# Fitting a nanobody around an arginine

An arginine stands out from a sheet of beta strands, with a leucine and a tyrosine for neighbors. That is our site, on a carboxypeptidase regulatory-like domain-containing protein from Rubinisphaera.

Here is the target: MLWNVRGLCAVMALLWAIPGCGGGDNGPQTYQVSGLVTYAGKPVSSGRIAFLPPADAGGPSYLFELNEGRYTGEVSAGQKRVEIYGTFETGEMESDDTGEKQIPVLETLPDKYNQSSELEVTISEGNNEDVNFELE

And here is the starting nanobody: QVQLVESGGGLVQAGGSLRLSCAASGSRRGIKEMGWYRQAPGKQREVVATSPIPFFTDYADSVKGRFTISRDNDKNTVDLQMNNLKPEDTADYYCRARVWITSSGTLDYWGQGTQVTVSS

The two are predicted to dock like this:
């Protein structure tokens, strides 16, 4: 079979009944990915993590929420660039707009983990557990 | 107190283009997400496009391929380029900024809205 896409659509009947399976770059197979993101040894309590195609490559991008530093989602296999956005409390407090309540002073993660990120990871076929990022 | 100032609405013929602009000011805190929403007469407010982080974009199906959201974190702005406008795009358009209040909590701020009318 010279134009056999059956390997991408393994559950197909005789005439391939799975639309979108084995299509071009618009719908690659994805695999479970999960892990923990820490900054200076503490979980990034709230934020987002992005998995991007390598520089000069095309392909889909994936975005997940961080919850107590943890994330889970599905990402296609291969090398990915990673950008991490989030906040952490400095330990200082400030007054709110009314002057009646103290709220924490927040800072965002440094640009070297997001807009200028050099973070990379390789996603394997199959489950990818403990894909962690220990940011300093 | 965060304030959002929208601009760029108006009257346009079907098939035309408009660019909406929104600038956030007064934020002492990081902005988690910015986006554009719309509300047509007699309908509920609906999402048009969001930018959850810089250069990431998400669109309502009805506007994909016609609208483009762009976000500038340095200026705290979000713009919506609307092309190939249709009468069904007629609505009040609202900018939203979701701002961090604590390391685990957010608050949404909304602009006053800008009217877009697309005539046939």
């Amino acid at each position: 079979m010279l134009w056999n896409v059956r390997g991408l659509c393994a559950v197909m009947a005789l005439l391939w009944a799975i639309p979108g399976c084995g299509g071009g770059d618009n719908g690659p197979q994805t695999y479970q990915v999960s892990g923990l993101v820490t900054y200076a040894g503490k979980p990034v309590s709230s934020g987002r993590i992005a998995f991007l195609p390598p520089a000069d490559a095309g392909g889909p991008s994936y975005l997940f929420e961080l919850n107590e530093g943890r994330y889970t989602g599905e990402v296609s296999a291969g090398q990915k660039r990673v950008e991490i956005y989030g906040t952490f409390e400095t330990g200082e407090m400030e007054s709110d707009d009314t002057g009646e309540k103290q709220i924490p002073v927040l800072e965002t993660l440094p640009d070297k983990y997001n807009q200028s990120s050099e973070l990379e990871v390789t996603i394997s076929e199959g489950n990818n557990e403990d894909v962690n990022f220990e940011l300093e | 107190q965060v304030q959002l100032v929208e601009s760029g609405g108006g009257l346009v013929q079907a098939g035309g283009s408009l660019r909406l602009s929104c600038a956030a000011s007064g934020s002492r805190r990081g902005i988690k997400e910015m986006g554009w929403y719309r509300q047509a007469p007699g309908k509920q407010r609906e999402v048009v496009a969001t930018s959850p982080i810089p250069f990431f974009t998400d669109y309502a199906d009805s506007v994909k391929g016609r609208f483009t959201i762009s976000r500038d974190n340095d200026k705290n702005t979000v713009d919506l380029q609307m092309n190939n406008l249709k009468p069904e795009d007629t609505a009040d358009y609202y900018c939203r900024a979701r701002v961090w209040i604590t390391s685990s909590g957010t608050l949404d701020y909304w602009g006053q809205g800008t009217q877009v009318t697309v005539s046939s």

Every structure and binding outcome here is a computed prediction, and none comes from an experiment. Numbering runs sequentially along each chain rather than following an antibody scheme.

The arginine is the target's Arg48, and its neighbors are Leu63 and Tyr85. The binder's CDR2 covers them, CDR1 stretches from Arg48 to target Glu94, and CDR3 lies along target Ser46. Each step makes substitutions in the best binder so far, which we call the parent.

## S104A

For S104A, the predicted call is no real difference. Ser104, in CDR3, only grazes the target's Ser45 and Ser46, and alanine still brushes Ser46. The hydroxyl seems to contribute little, and we keep the parent.

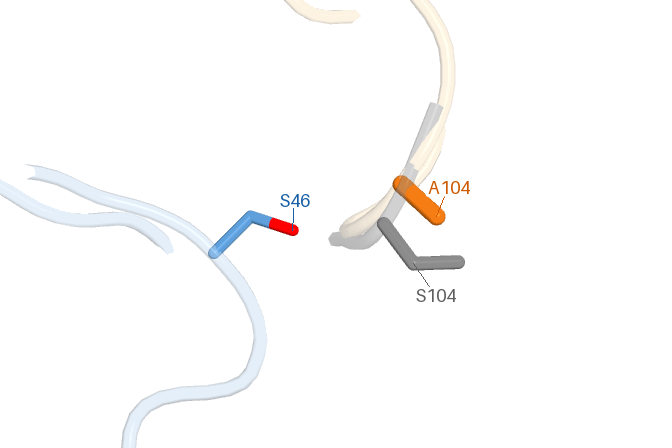
S104A beside target Ser46, with the old side chain in gray, the new one in orange and the target in blue. Dashes in these pictures mark polar contacts in a single prediction; only those that persist from model to model count as bonds in the text.

## I53G

Engineered into the parent, I53G is predicted to loosen binding sharply. Ile53, in CDR2, rests against the target's Arg48, Leu63 and Tyr85. With glycine, the nanobody has no dependable placement, probably because nonpolar packing disappears and the loop gains flexibility. Isoleucine stays.

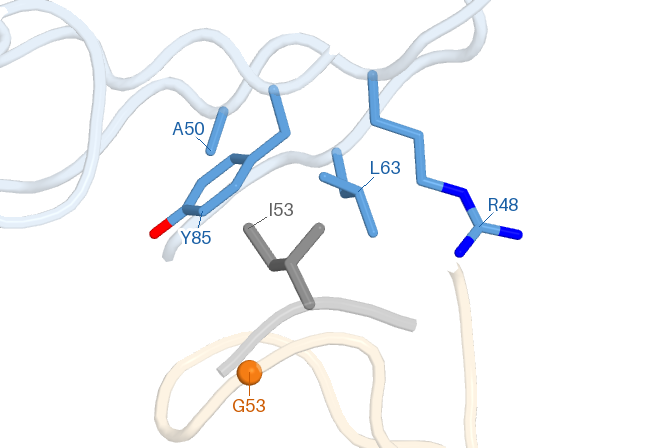
I53G laid onto the parent's pose, with target Arg48, Ala50, Leu63 and Tyr85.

## G30L/F56S/T102P

Here's the takeaway for G30L/F56S/T102P: predicted binding deteriorates badly. In the parent, CDR1's Gly30 skims target Thr108, CDR3's Thr102 leans on target Pro104, and CDR2's Phe56 spreads across the target's Ala50, Leu52, Ser61, Tyr62 and Leu63. The variant cannot be positioned reliably and is dropped. Losing the aromatic ring is a natural suspect, but we cannot separate the three substitutions.

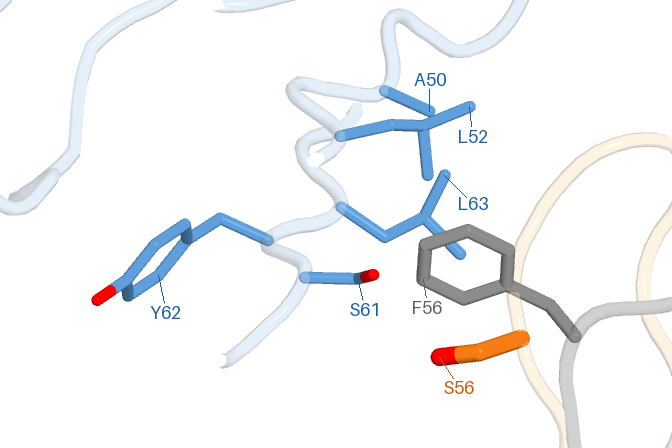
F56S superimposed on the parent's pose, with target Ala50, Leu52, Ser61, Tyr62 and Leu63.

## P52A

On P52A, the computed call is far worse. Pro52, in CDR2, sits against the target's Arg48 and Leu63, and its backbone hydrogen-bonds to Arg48. Alanine yields no trustworthy complex to inspect. Proline's ring plausibly holds the backbone in the shape that bond needs, and we keep it.

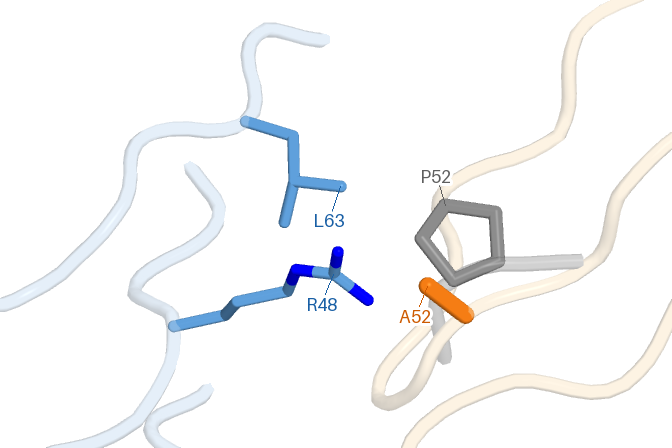
P52A laid onto the parent's pose, beside target Arg48 and Leu63.

## I53Y

Built into the parent, I53Y greatly loosens modelled binding. Isoleucine's contacts with target Arg48, Leu63 and Tyr85 give way to an uncertain pose. Since glycine also fares badly, we can infer a space of limited size, which glycine leaves empty and tyrosine overfills. The parent stands.

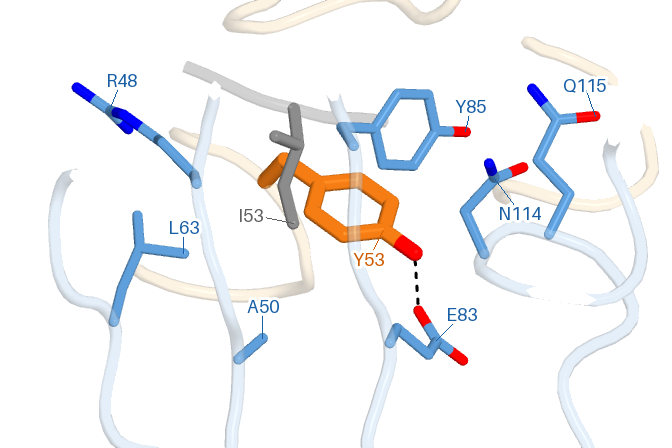
I53Y among target residues including Arg48, Leu63, Glu83 and Tyr85.

## G30P

The takeaway for G30P is that predicted binding improves greatly. Where Gly30 hardly reaches target Thr108, proline settles against Thr87, Leu106 and Thr108. Its ring offers nonpolar surface to the leucine and the threonine methyl groups, and it may also stiffen CDR1 in a useful shape. This design becomes the parent.

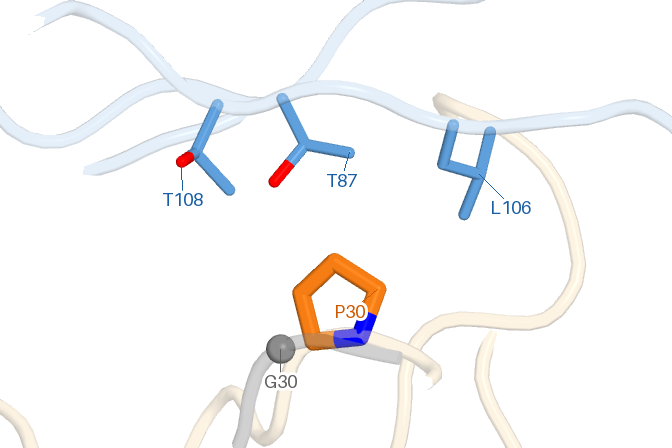
G30P with target Thr87, Leu106 and Thr108.

## R29W

For R29W, the predicted call is worse. Arg29, in CDR1, forms a salt bridge with target Glu94, lies along Ile103 and Leu106, and hydrogen-bonds to the backbone of Pro104. Tryptophan keeps only the Ile103 contact.

Elsewhere, binder Arg28 gains a salt bridge to target Asp97, and binder Trp100 a hydrogen bond to target Ser46. Meanwhile binder Thr102 leaves target Pro104, and binder Ser103 loses its backbone bond to target Glu89. The gains apparently cannot replace a long, positive side chain, so Arg29 stays.

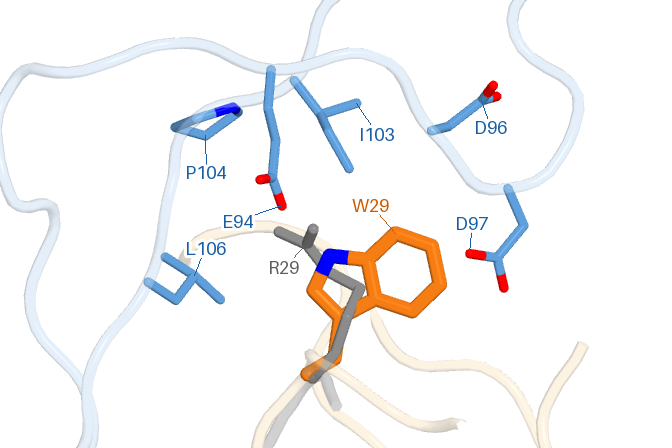
R29W with target residues including Glu94, Ile103, Pro104 and Leu106.

## P52K

Introduced into the parent, P52K is expected to weaken binding severely. Here the proline contacts target Leu63 and makes its backbone bond to Arg48, whereas the lysine variant finds no convincing placement. A positive charge beside Arg48 may hurt, but alanine fails too, so loss of the ring is the simpler explanation. We keep proline.

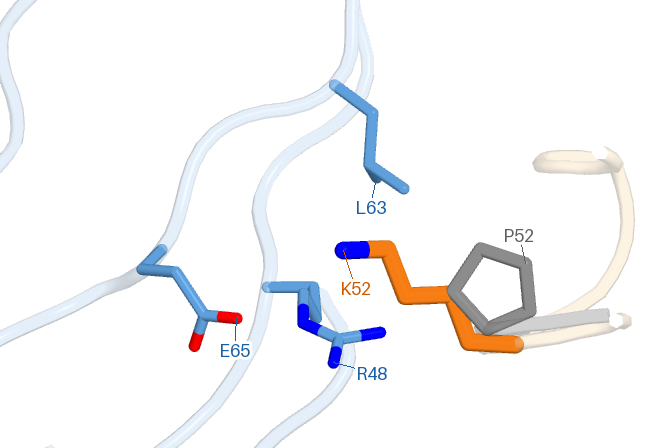
P52K superimposed on the parent's pose, with target Arg48, Leu63 and Glu65.

## F55D

Here's the takeaway for F55D: modelled binding improves. Phe55, in CDR2, has no consistent partner on the target. Aspartate comes up against target Glu83, placing two negative charges close together. That would ordinarily be unfavorable, so the contacts don't explain the gain. Asp55 joins Pro30 in the parent.

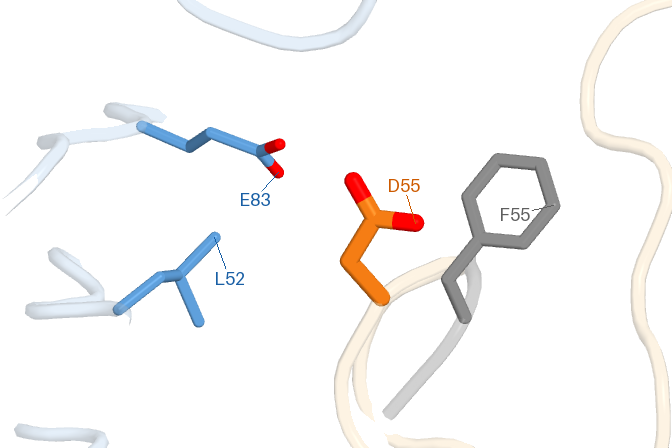
F55D near target Leu52 and Glu83.

## R29K

On R29K, the computed call is about the same. Lysine reproduces arginine's salt bridge to target Glu94, its packing along Ile103 and Leu106, and its bond to the Pro104 backbone. Set beside the tryptophan result, this suggests that the position needs a positive charge on a flexible stalk. The parent retains arginine.

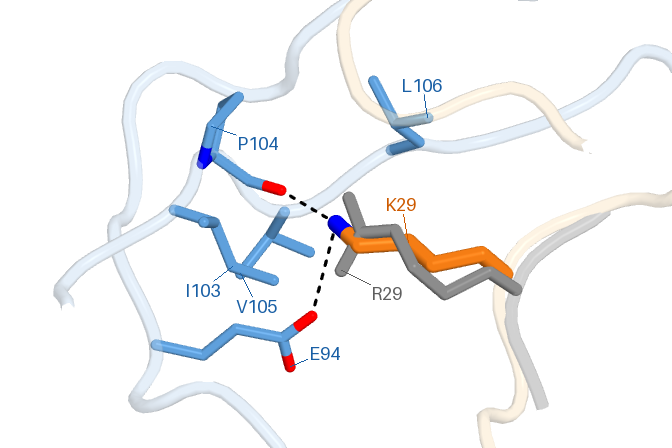
R29K with target Glu94, Ile103, Pro104, Val105 and Leu106.

## I53G in the current parent

Engineered into a parent now carrying Pro30 and Asp55, I53G again loosens predicted binding drastically. Without isoleucine against target Arg48, Leu63 and Tyr85, no reliable arrangement emerges. The gains elsewhere evidently don't make this side chain dispensable, and it stays.

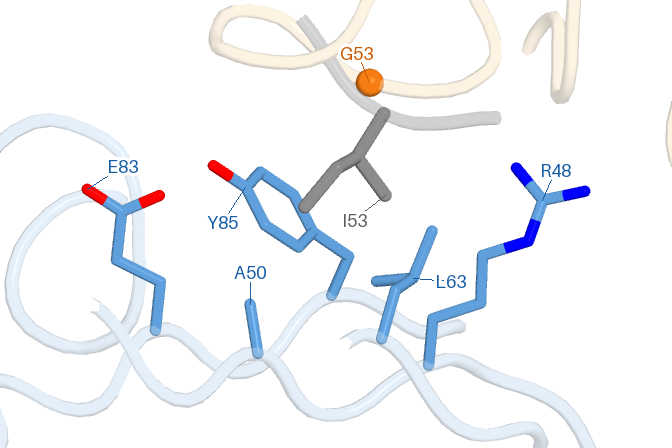
I53G with target Arg48, Ala50, Leu63, Glu83 and Tyr85.

## P54W/T102I/S103K

The takeaway for P54W/T102I/S103K is that computed binding deteriorates steeply. In CDR2, Trp54 keeps proline's contact with target Tyr85 and adds Gly86 and Thr108. In CDR3, Ile102 rests on target Pro104 just as threonine does. But Ser103's backbone bonds to target Ser46 and Glu89 vanish, and lysine only skims that surface.

The whole binder shifts. Its Gln1 and Tyr109 gain hydrogen bonds to target Asp97 and its Pro30 reaches target Glu107, while its Lys32 leaves target Arg48 and Glu65. So new contacts need not mean a better design. No single substitution can be blamed, and none is kept.

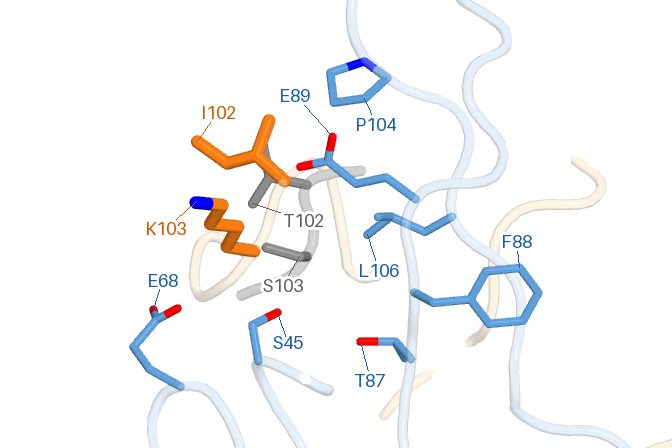
S103K and T102I with target residues including Ser45, Glu68, Glu89 and Pro104.

## I53T

For I53T, the predicted call is worse, though less so than for glycine or tyrosine. Threonine still touches target Arg48, Leu63 and Tyr85. It branches like isoleucine, which may preserve the pose, but it is smaller and more polar and probably fills the space less well. Isoleucine remains.

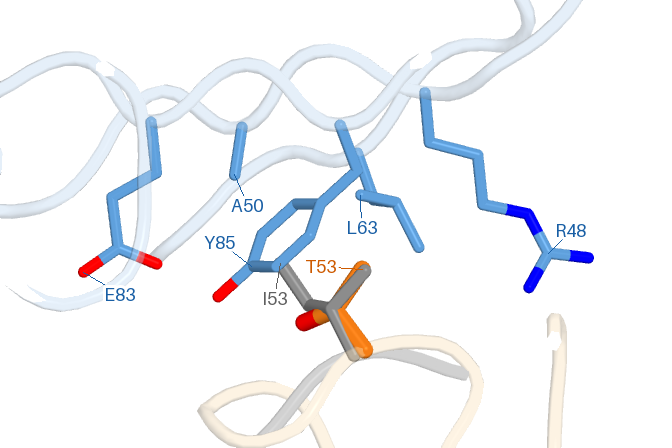
I53T with target Arg48, Ala50, Leu63, Glu83 and Tyr85.

## K32L/R98Q/S104A

Built into the parent, K32L/R98Q/S104A is predicted to tighten binding substantially. Lys32, in CDR1, makes a salt bridge with target Glu65 but also presses its positive charge close to Arg48. Leucine gives up both the bridge and the repulsion, and nestles against Arg48 and Tyr85. In CDR3, Arg98 has no lasting target contact, whereas Gln98 hydrogen-bonds to Arg48. Ala104, like serine, stays at the fringe.

Around them, the backbone of binder Ile31 gains a bond to target Tyr85, binder Pro54 meets target Gln115, and binder Phe56 trades target Tyr62 for Ala50. Binder Asp55 comes away from target Glu83, and binder Trp100 loses its packing against target Ser46.

A reasonable inference is that Arg48 prefers neutral neighbors to positive ones. S104A alone makes little difference in the starting design, which points toward the other two substitutions without isolating either. All three go forward.

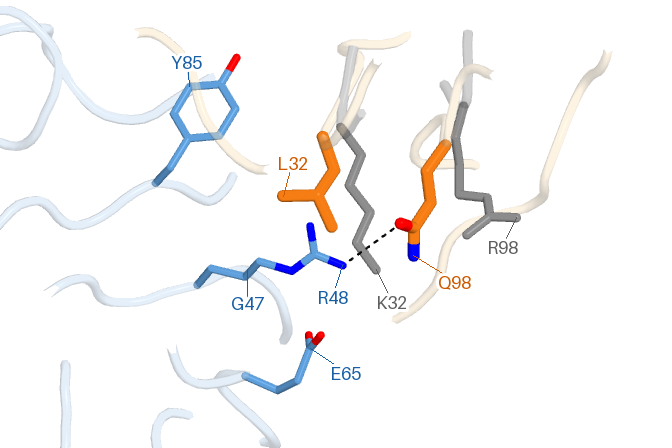
K32L and R98Q with target Gly47, Arg48, Glu65 and Tyr85.

## I31L/F56G/S103E

Here's the takeaway for I31L/F56G/S103E: expected binding falls a long way. In the parent, Ile31 bonds through its backbone to target Tyr85, Ser103 does likewise to target Ser46, and Phe56 covers target Ala50, Leu52, Ser61 and Leu63. The variant has no credible bound position and is set aside. Once more a loss accompanies removal of the Phe56 ring, and once more other substitutions cloud the cause.

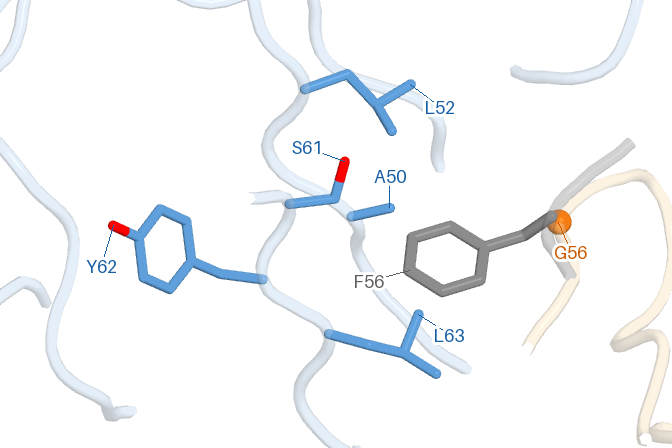
F56G laid onto the parent's pose, with target Ala50, Leu52, Ser61, Tyr62 and Leu63.

## S103Q

On S103Q, the modelled call is essentially no difference. Glutamine loses serine's backbone-to-backbone pairing with target Ser46 but keeps a backbone hydrogen bond to that residue, and adds packing against Glu89 and Leu106. These changes may roughly cancel, and the parent keeps serine.

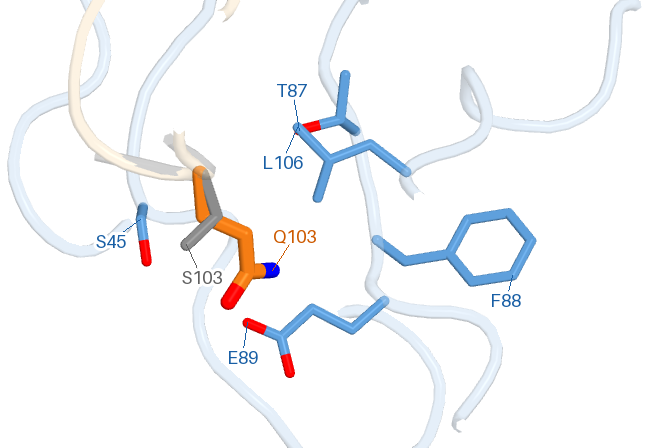
S103Q with target Ser45, Thr87, Phe88, Glu89 and Leu106.

## G30P/K32L/F55D/R98Q/S104A

The best design overall carries these five substitutions. It is predicted to bind far better than the start, and its interface is modelled with confidence.

Here is its sequence: QVQLVESGGGLVQAGGSLRLSCAASGSRRPILEMGWYRQAPGKQREVVATSPIPDFTDYADSVKGRFTISRDNDKNTVDLQMNNLKPEDTADYYCRAQVWITSAGTLDYWGQGTQVTVSS

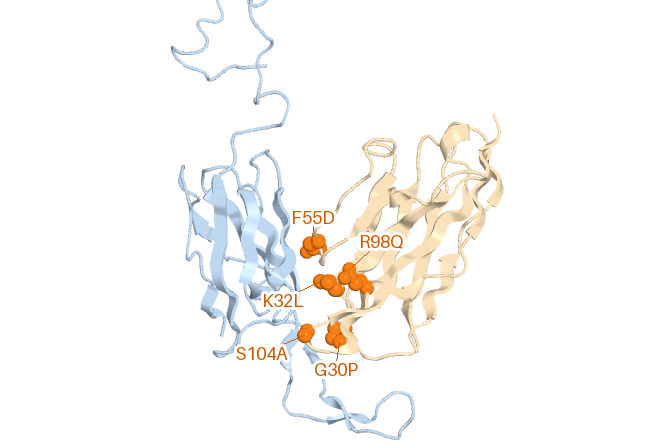
The whole final complex, with the target in pale blue, the binder in pale orange and the side chains that differ from the start as orange spheres.

So what does this target want? Around its Arg48, the predictions favor a mix of nonpolar packing and oxygen partners. The binder's Leu32 and Ile53 supply the packing, its Glu33 a salt bridge, and its Gln98 and Pro52 backbone the hydrogen bonds. Proline is the preferred residue among those tried at 52, and isoleucine at 53.

Farther out, they favor proline at binder position 30, against target Thr87, Leu106 and Thr108, and arginine or lysine at 29, facing target Glu94. Aspartate beats phenylalanine at 55, for reasons that remain unclear. An aromatic ring at 56 looks worth keeping over target Leu52 and Leu63, though that evidence comes only from combined substitutions. Position 103 holds target Ser46 through its backbone and accepts serine or glutamine.

Finally, the predictions argue against replacing the binder's Pro52, putting a tiny, bulky or polar residue at 53, or trading the charge at 29 for tryptophan. More tentatively, they discourage a charge at 103 and positive side chains crowding the target's Arg48.